# An antibody interface with oyster transmembrane protein 254

## The target and its site

The target is transmembrane protein 254 from the oyster family, Ostreidae, and the sequence used may represent just one domain.

Target sequence: MADANYFRFVNVGWAILISTGLAVLAWSYHDPEGIPWIFGPLGQLGTFLGKTYPKVIKNIYYGTIVIHVLEALYSIKVCSDKGLSSSATGKWFLQTFVFGFASFLQLNKAKKVKLT

The binder is an antibody Fv, whose heavy and light chains are numbered sequentially along each chain.

Starting design: VH: QVQLLESGGKLVKPGGSLRLSCAASGFTVSEHHMIWIRQAPGKGLEWISYITANGAKKIYADSLMGRFTISRDNAKNSLYLQMNSLRTEDTAVYYCARAGYSPEDEYNGEKVYTHWGQGTLVTVSS VL: DIVMTQSPLSLPVTPGEPASISCRSSQSLVDEDDETYLEWYLQKPGQSPQLLIYLASKRASGVPDRFSGSGSGTDFTLKISRVEAEDAGVYYCMQTFDEKLTFGGGTKVEIK

Structure prediction before any mutation:
Amino acid sequence: MADANYFRFVNVGWAILISTGLAVLAWSYHDPEGIPWIFGPLGQLGTFLGKTYPKVIKNIYYGTIVIHVLEALYSIKVCSDKGLSSSATGKWFLQTFVFGFASFLQLNKAKKVKLT
Amino acid sequence: QVQLLESGGKLVKPGGSLRLSCAASGFTVSEHHMIWIRQAPGKGLEWISYITANGAKKIYADSLMGRFTISRDNAKNSLYLQMNSLRTEDTAVYYCARAGYSPEDEYNGEKVYTHWGQGTLVTVSS
Amino acid sequence: DIVMTQSPLSLPVTPGEPASISCRSSQSLVDEDDETYLEWYLQKPGQSPQLLIYLASKRASGVPDRFSGSGSGTDFTLKISRVEAEDAGVYYCMQTFDEKLTFGGGTKVEIK
């Protein structure tokens, strides 16, 4: 039986990777010249793509938002199927909106209510 | 402080109906799975029913043959058990309980352990 | 339904000595994530049951460390390293693996 208040943070490695990617993408779309040097080659790629292929970056930016929204909405269904409280569902929704599939790696570990 | 207080247990004739109440304090009833358990005099524990925190599933022991219904009222922070077509073998102390959870979720707040109420006695006799 | 079988039915114990209670399930209580869904309860005379052990081996808050749970699969044991007078009562195992919860028949621990 799943715990009603089950919640786990995303793996820290995934959290760092996804946050870095999202930050570079957002800068590449909004201000490609302003990407901090600390991002290294990834930042340089973001600057190049944002300056040279702004339409492609725009499509990726909005596509990412749409995918994360859809994933967050789906997480509500997954939490409902597992019998989780509204409090836990809210936490999963927010985390899944930010981290997408990485959040599901933890959510899917929660036990389903079995049909036996 | 978590507390569960059952009420409504009394003497009822066979074939009658009775509604048990469970008033919860110190926690929000809709944030937990809630359970009914009974114990016939001098006998062991028997699970009756539970309701998931989101209210989406209500599960019953097969031995009840559809005669009991679990419900809750979130505004009153209370759990209920409607018992119909009562039989003498339904004579028992009825407990409500809040299901516990794994401490792996300590980041989500205070630890939550299974907690039982005091029980209410239902006697079914002619 | 998952049948839970406890032994012994009655266990007289001298204070200060160890006690061991067995519980057996009709099917495995271990899931695909290696979690074991077994709980142990103590019902002291005139009281409602109280949780001692969850997930087969983890002590609930406030439970003395003289209580320990072990086992996996279908065979489970609750051990009390040094029985005290306050430990008298009926001990129950319960499985939470299936959504239709079931209890063992109980083991009455009596102080000699």
């Amino acid at each position: 039986m799943a715990d009603a208040n089950y919640f786990r943070f995303v793996n820290v490695g995934w959290a760092i990777l996804i946050s870095t990617g999202l930050a570079v993408l957002a800068w590449s779309y909004h201000d490609p010249e302003g990407i901090p040097w600390i991002f290294g080659p990834l930042g340089q790629l973001g600057t190049f793509l944002g300056k040279t292929y702004p339409k492609v970056i725009k499509n990726i930016y909005y596509g990412t938002i749409v995918i994360h929204v859809l994933e967050a909405l789906y997480s509500i269904k997954v939490c409902s199927d597992k019998g989780l409280s509204s409090s836990a569902t809210g936490k999963w929704f927010l985390q899944t909106f930010v981290f997408g599939f990485a959040s599901f790696l933890q959510l899917n570990k929660a036990k389903k209510v079995k049909l036996t | 402080q978590v507390q569960l207080l059952e009420s409504g247990g009394k003497l009822v004739k066979p074939g009658g109906s009775l509604r048990l109440s469970c008033a919860a304090s110190g926690f929000t009833v809709s944030e937990h799975h809630m359970i009914w358990i009974r114990q016939a005099p001098g006998k062991g524990l028997e699970w009756i029913s539970y309701i998931t925190a989101n209210g989406a599933k209500k599960i019953y022991a097969d031995s009840l043959m559809g005669r009991f219904t679990i419900s809750r009222d979130n505004a009153k922070n209370s759990l209920y058990l409607q018992m119909n077509s009562l039989r003498t073998e339904d004579t028992a102390v009825y407990y409500c309980a809040r299901a516990g959870y794994s401490p792996e979720d300590e980041y989500n707040g205070e630890k939550v352990y299974t907690h039982w109420g005091q029980g209410t006695l239902v006697t079914v006799s002619s | 339904d998952i049948v839970m079988t406890q032994s012994p039915l009655s266990l007289p114990v001298t204070p200060g000595e160890p006690a061991s209670i067995s519980c057996r399930s009709s099917q495995s209580l271990v899931d695909e994530d290696d979690e074991t869904y077994l709980e142990w309860y103590l019902q002291k005379p005139g009281q409602s049951p109280q949780l001692l052990i969850y997930l087969a081996s983890k002590r609930a808050s406030g439970v003395p460390d003289r209580f320990s749970g072990s086992g996996s699969g279908t065979d489970f044991t609750l051990k009390i390293s040094r029985v005290e007078a306050e430990d008298a009562g009926v001990y129950y195992c319960m499985q939470t693996f299936d959504e239709k919860l079931t209890f063992g028949g109980g083991t009455k621990v009596e102080i000699k």

The site brings together the target's N-terminal loop (M1 to R8), a turn with flanking helical residues (C79 to S87), and the C-terminal tail (K111 to T116). Binder residues are labelled heavy or light, and unlabelled residues belong to the target. Every structure and binding effect described here is computed, and none is measured. Each mutant is made from, and compared with, the best design so far, called the incumbent.

## The light-chain loops and their heavy-chain neighbours

The first mutant combines heavy K to A at position 111 with light F to Y at position 97, D to L at position 98 and E to D at position 99. Heavy K111 has no stable contact, light F97 grazes M1 and K114, and light D98 grazes T116. Light E99 rests against V113 and K114, hydrogen-bonding to the latter's backbone.

The modelled interaction gets stronger, and this mutant becomes the incumbent. Light Y97 makes a backbone hydrogen bond with M1, light L98 lies against K114 and T116, and light D99 bonds to the backbones of both A2 and K114. Heavy A111 remains without steady contact. Tying the target's two ends together may explain the gain, though no single edit can be credited.

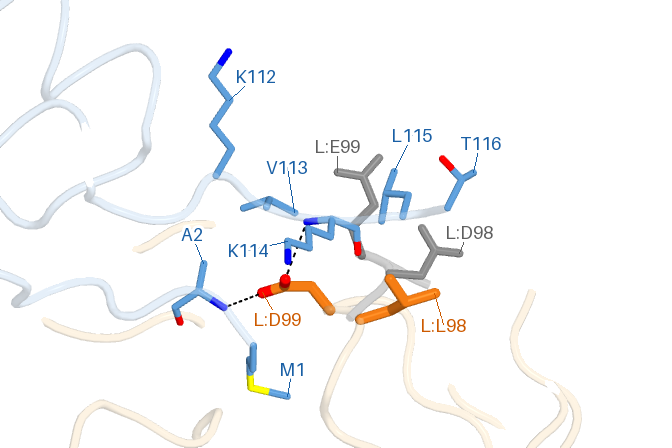
Light E to D at position 99 and D to L at position 98 near M1, A2 and K112 to T116, with old side chains gray, new ones orange and target residues blue. Throughout, dashed lines are the polar contacts of just the one model drawn; a bond that most other predictions lack is treated as absent in the text.

The next mutant takes heavy Y to G at position 101 and S to T at position 102, with light D to S at position 31 and L to Y at position 101. Both heavy residues skim D3, light D31 forms a salt bridge with K111, and light L101 touches M1. The modelled interaction is essentially unchanged, so the incumbent stays. The salt bridge goes and the new side chains make at most faint contact, but light Y97 gains a hydrogen bond to K114, which may compensate.

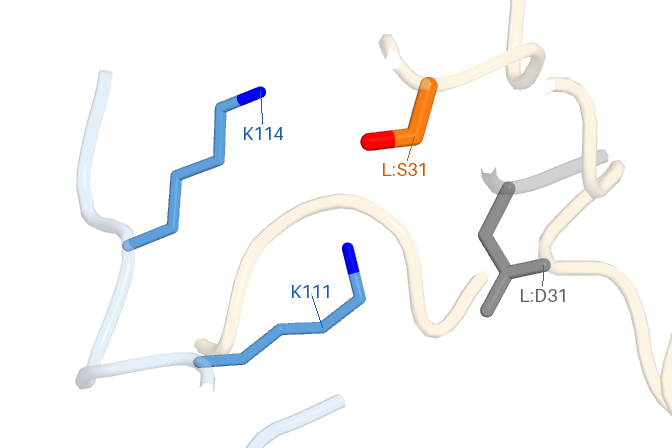
Light D to S at position 31, shown with K111 and K114.

Heavy E to D at position 31 is paired with heavy S to L at position 102. Heavy E31 hydrogen-bonds to S85 and S86 and, through its backbone, to N5, while heavy S102 only brushes D3. The modelled interaction weakens. Heavy D31 loses those bonds, and heavy L102 finds no steady partner. Aspartate keeps the charge but is one carbon shorter, so it probably cannot reach the serines.

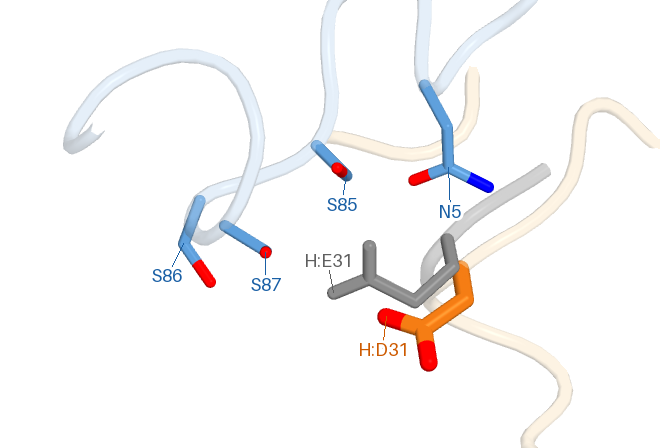
Heavy E to D at position 31, shown with N5, S85, S86 and S87.

Heavy I to Y at position 59 comes with light K to F at position 100. Both original residues lie against L115, and heavy I59 also meets V113. The result is a weaker modelled interaction. The aromatic rings touch the same residues as their predecessors, so the contacts do not explain the loss.

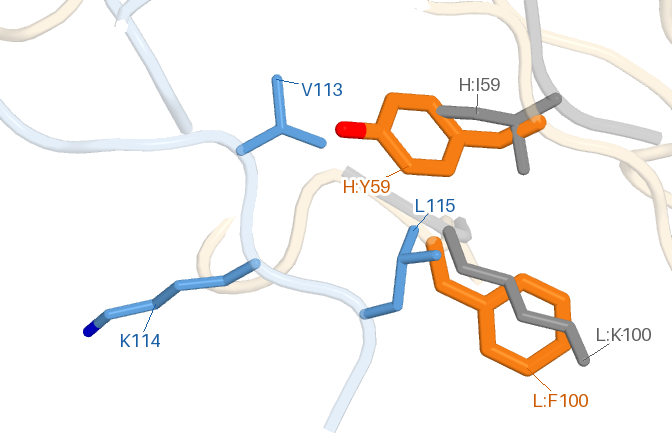
Heavy I to Y at position 59 and light K to F at position 100, beside V113, K114 and L115.

## The heavy-chain loops and the flanking light chain

Heavy K to I at position 57 and heavy E to V at position 110 replace two charged residues that lack stable contacts in the incumbent. The modelled interaction strengthens, and both edits are carried forward. Heavy I57 settles against V113, heavy V110 grazes M1 and D3, and heavy G109 gains a backbone hydrogen bond with D3. A branched hydrocarbon suits the target's valine, and removing an acid near D3 may also help.

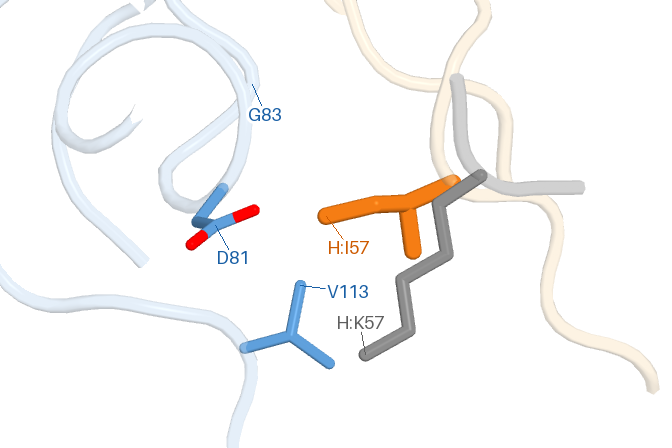
Heavy K to I at position 57, shown with D81, G83 and V113.

Another mutant joins heavy Y to E at position 101 with light L to D at position 98. Heavy Y101 now leans on N5, and light L98 on K114 and T116. Here the modelled interaction gets weaker. Light D98 hydrogen-bonds to T116 but gives up K114, while heavy E101 only skims D3. The new bonds seem not to repay the lost packing, and an acid near D3 may add repulsion.

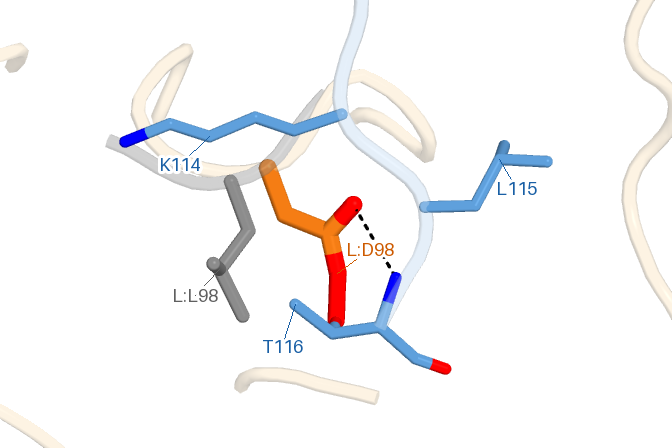
Light L to D at position 98, beside K114, L115 and T116.

Heavy H to I at position 33 and G to V at position 109 accompany light D to A at position 33 and Y to Q at position 97. Heavy H33 touches M1, A4 and G83 and hydrogen-bonds to the backbones of A2 and A4. Heavy G109 bonds to D3, light Y97 bonds to K114, and light D33 has no steady partner.

The modelled interaction becomes far weaker. Heavy I33 keeps only M1, heavy V109 exchanges its bond for contact with Y6, light Q97 hardly reaches the tail, and light A33 remains unengaged. Losing hydrogen bonds at both ends of the target is a plausible cause.

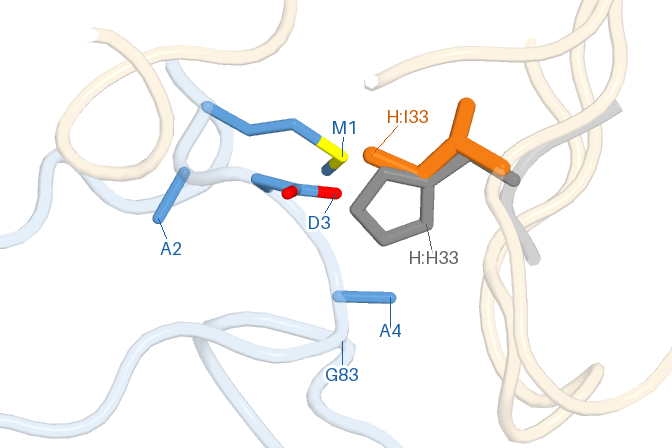
Heavy H to I at position 33, shown with M1 to A4 and G83.

Heavy N to G at position 108 removes a side chain that only brushes R8. The modelled interaction holds about level, and the incumbent is retained. Glycine makes no lasting contact, suggesting that the asparagine side chain contributes little.

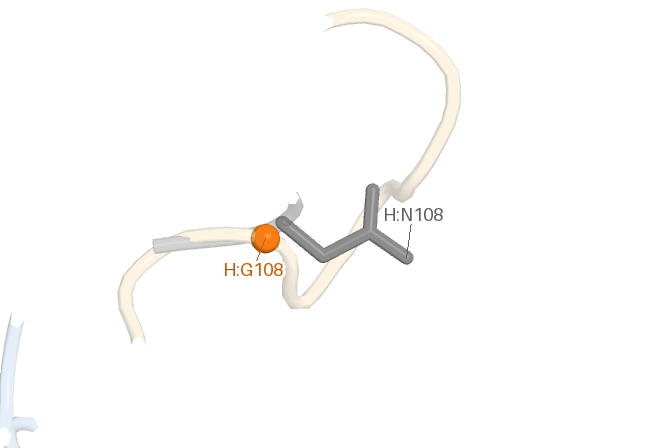
Heavy N to G at position 108, with no target residue close enough to be drawn.

Heavy A to K at position 56 alters a residue in faint contact with S80. This edit makes the modelled interaction stronger and enters the incumbent. Heavy K56 hydrogen-bonds to S80, presumably because its long side chain carries a donor to a partner that alanine can only approach.

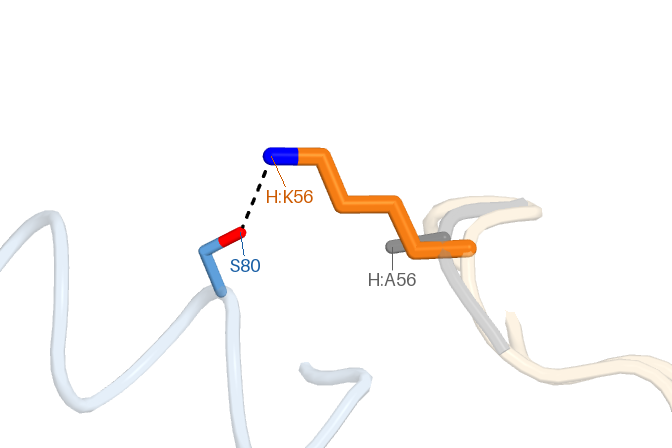
Heavy A to K at position 56, beside S80.

Heavy S to N at position 30, H to Y at position 32 and G to S at position 100 are combined with light L to D at position 98. The heavy residues graze S85, the A4–N5 pair and D3, respectively, while light L98 spans K114, L115 and T116.

A far weaker modelled interaction results. The heavy contacts stay marginal, but light D98 nearly leaves the tail. Light Y97 also loses its bond to K114, and light E32 its salt bridge with K111. A loosened tail may account for part of the decline, although the edits cannot be separated here.

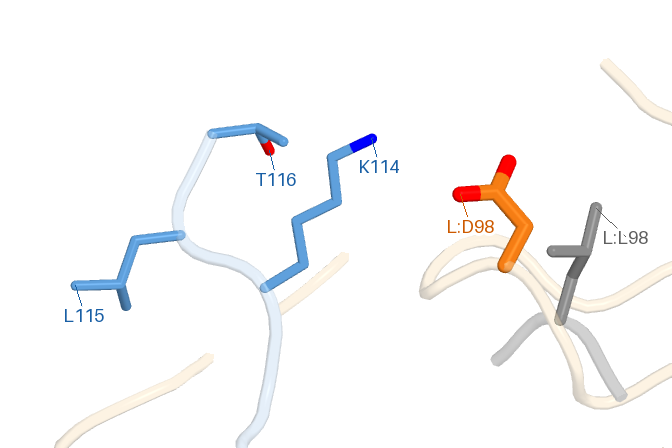
Light L to D at position 98, shown with K114, L115 and T116.

Heavy E to Y at position 104 changes a residue with no stable target contact. The modelled interaction gets weaker. The tyrosine reaches R8, but the pose shifts, and heavy H33, T52 and A111 lose their contacts with M1. Although light T96 picks up M1, the rearrangement seems to cost more than it supplies.

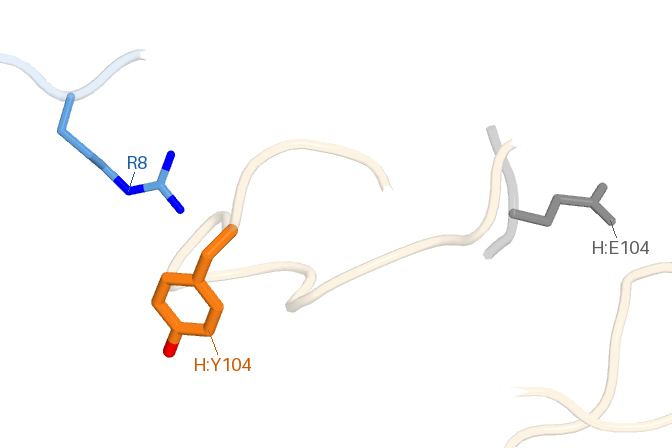
Heavy E to Y at position 104 near R8, with the old binder laid onto the new pose.

## Around the target's termini and the serine-rich turn

Heavy H to L at position 33 is tested alone. The histidine lies against M1 and A4 and bonds to the backbones of A2 and A4. The modelled interaction weakens sharply. Leucine, like isoleucine earlier, retains only M1, and contacts along the tail are reshuffled. Neither side chain can hydrogen-bond, which suggests that this position needs histidine's polar ring as well as its bulk.

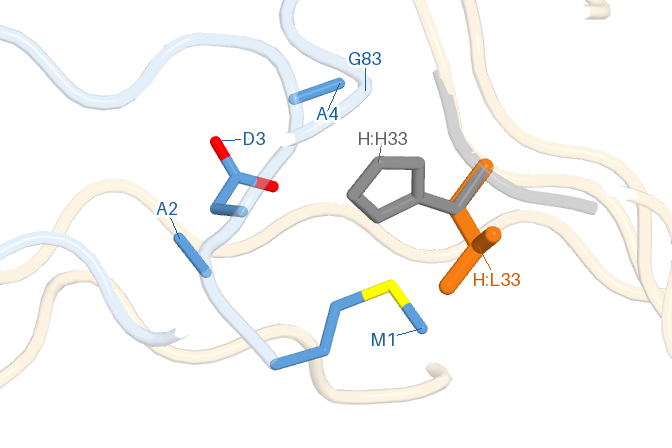
Heavy H to L at position 33, shown with M1 to A4 and G83.

Heavy H to Y at position 32, also on its own, replaces a residue that skims A4 and N5. This mutant has a weaker modelled interaction. Tyrosine makes the same faint contacts, while light E32 loses its salt bridge with K111. The local contacts offer no clear explanation, but this edit may have contributed to the earlier combined loss.

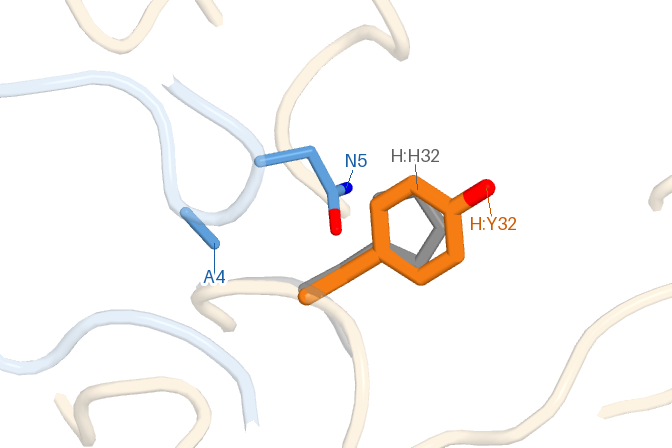
Heavy H to Y at position 32, beside A4 and N5.

Light D to I at position 99 changes a residue that touches M1 and V113 and hydrogen-bonds to the backbones of M1 and K114. The modelled interaction gets weaker. Isoleucine adds contact with L115 and keeps the backbone-to-backbone bond with K114, but the other bonds disappear. A carboxylate linking the two termini appears to be worth more than extra nonpolar surface.

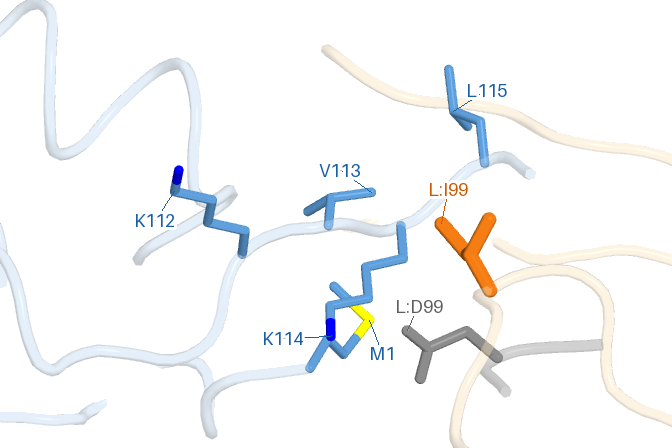
Light D to I at position 99, shown with M1 and K112 to L115.

Heavy G to V at position 109 returns alongside light D to L at position 33. The glycine shares a backbone bond with D3, and the aspartate now forms a salt bridge with K111. The pair weakens the modelled interaction. Both new side chains meet the target's K109, and heavy V109 also touches Y6 and bonds to the backbone of K111. However, light D31, E32 and L33 are all left without salt bridges to K111, a likely cost.

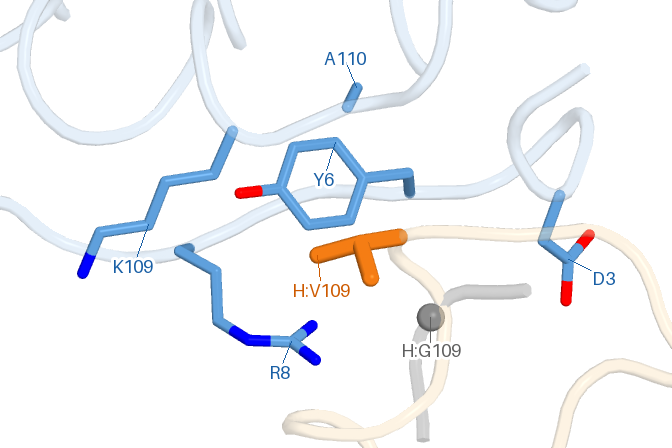
Heavy G to V at position 109, shown with the target's D3, Y6, R8, K109 and A110.

Heavy A to P at position 111 is coupled with light L to Y at position 98. Heavy A111 has a backbone hydrogen bond with M1, and light L98 covers K114 to T116. The modelled interaction comes out weaker. Tyrosine covers the same stretch, whereas proline touches D3 and loses the M1 bond. Proline's lack of an amide hydrogen could be responsible, though neither edit is isolated.

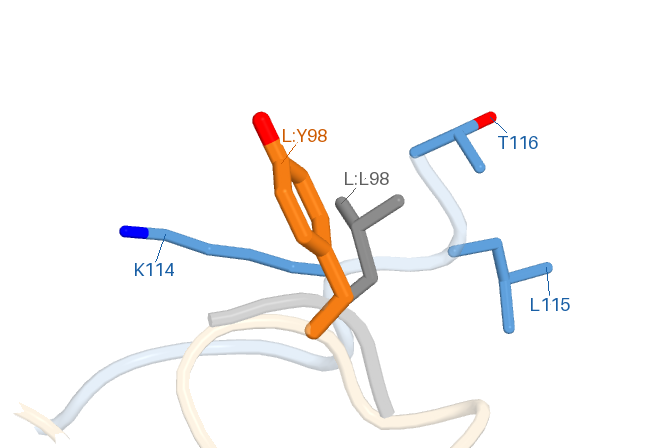
Light L to Y at position 98, beside K114, L115 and T116.

Heavy A to L at position 53 enlarges a residue that sits against S85. The modelled interaction is much weaker. The complex can no longer be placed reliably, so no new contacts can be assigned. One possibility is that the turn leaves no room for leucine.

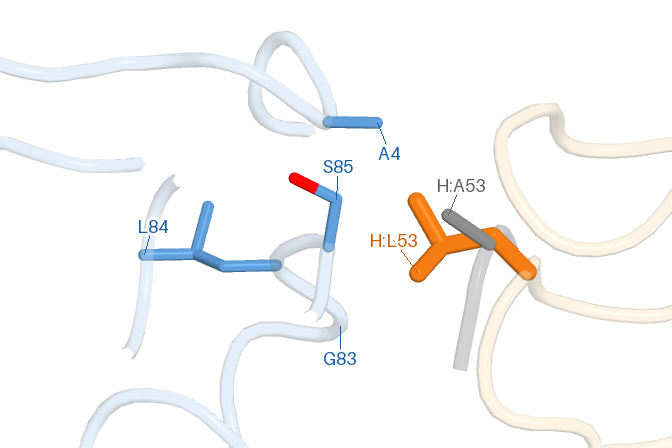
Heavy A to L at position 53, shown with A4, G83, L84 and S85.

## The interface as a whole

The best design carries heavy K56, I57, V110 and A111 with light Y97, L98 and D99. Its modelled interaction is far stronger than that of the starting design, and its interface is predicted with confidence.

Final design: VH: QVQLLESGGKLVKPGGSLRLSCAASGFTVSEHHMIWIRQAPGKGLEWISYITANGKIKIYADSLMGRFTISRDNAKNSLYLQMNSLRTEDTAVYYCARAGYSPEDEYNGVAVYTHWGQGTLVTVSS VL: DIVMTQSPLSLPVTPGEPASISCRSSQSLVDEDDETYLEWYLQKPGQSPQLLIYLASKRASGVPDRFSGSGSGTDFTLKISRVEAEDAGVYYCMQTYLDKLTFGGGTKVEIK

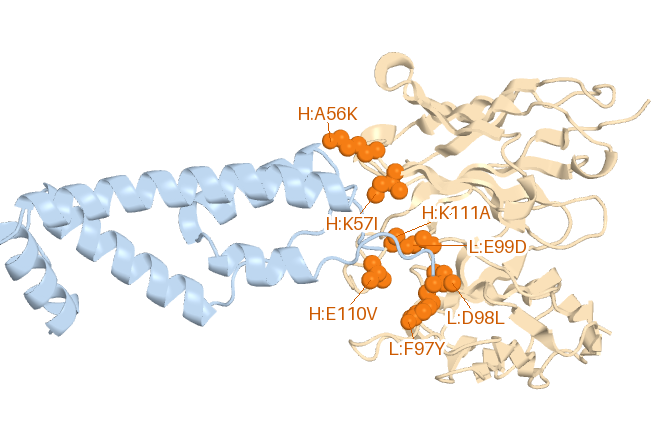
The whole final complex, with the target pale blue, the binder pale orange and side chains that differ from the start as orange spheres.

At the target's N-terminus, the predictions favor hydrogen bonds to the backbone. Histidine at heavy 33 holds A2 and A4, aspartate at light 99 links M1 to K114, and glycine at heavy 109 and alanine at heavy 111 supply backbone partners. At the turn, they favor reach and fit: glutamate at heavy 31 for S85 to S87, lysine at heavy 56 for S80, and a small residue at heavy 53.

Along the tail, the favored arrangement has aliphatic side chains at heavy 57, heavy 59 and light 98, tyrosine at light 97, and acids at light 31 to 33 facing K111. This rests on combined edits, and one mutant gives up light D31 without a net predicted cost.

The predictions argue against nonpolar replacements at heavy 33 or light 99, a bulky residue at heavy 53, and tyrosine at heavy 32 or 104. With less certainty, they also disfavor aspartate at heavy 31 or light 98, valine at heavy 109 and proline at heavy 111. Added contacts are most promising when they leave the existing hydrogen bonds and the pose intact.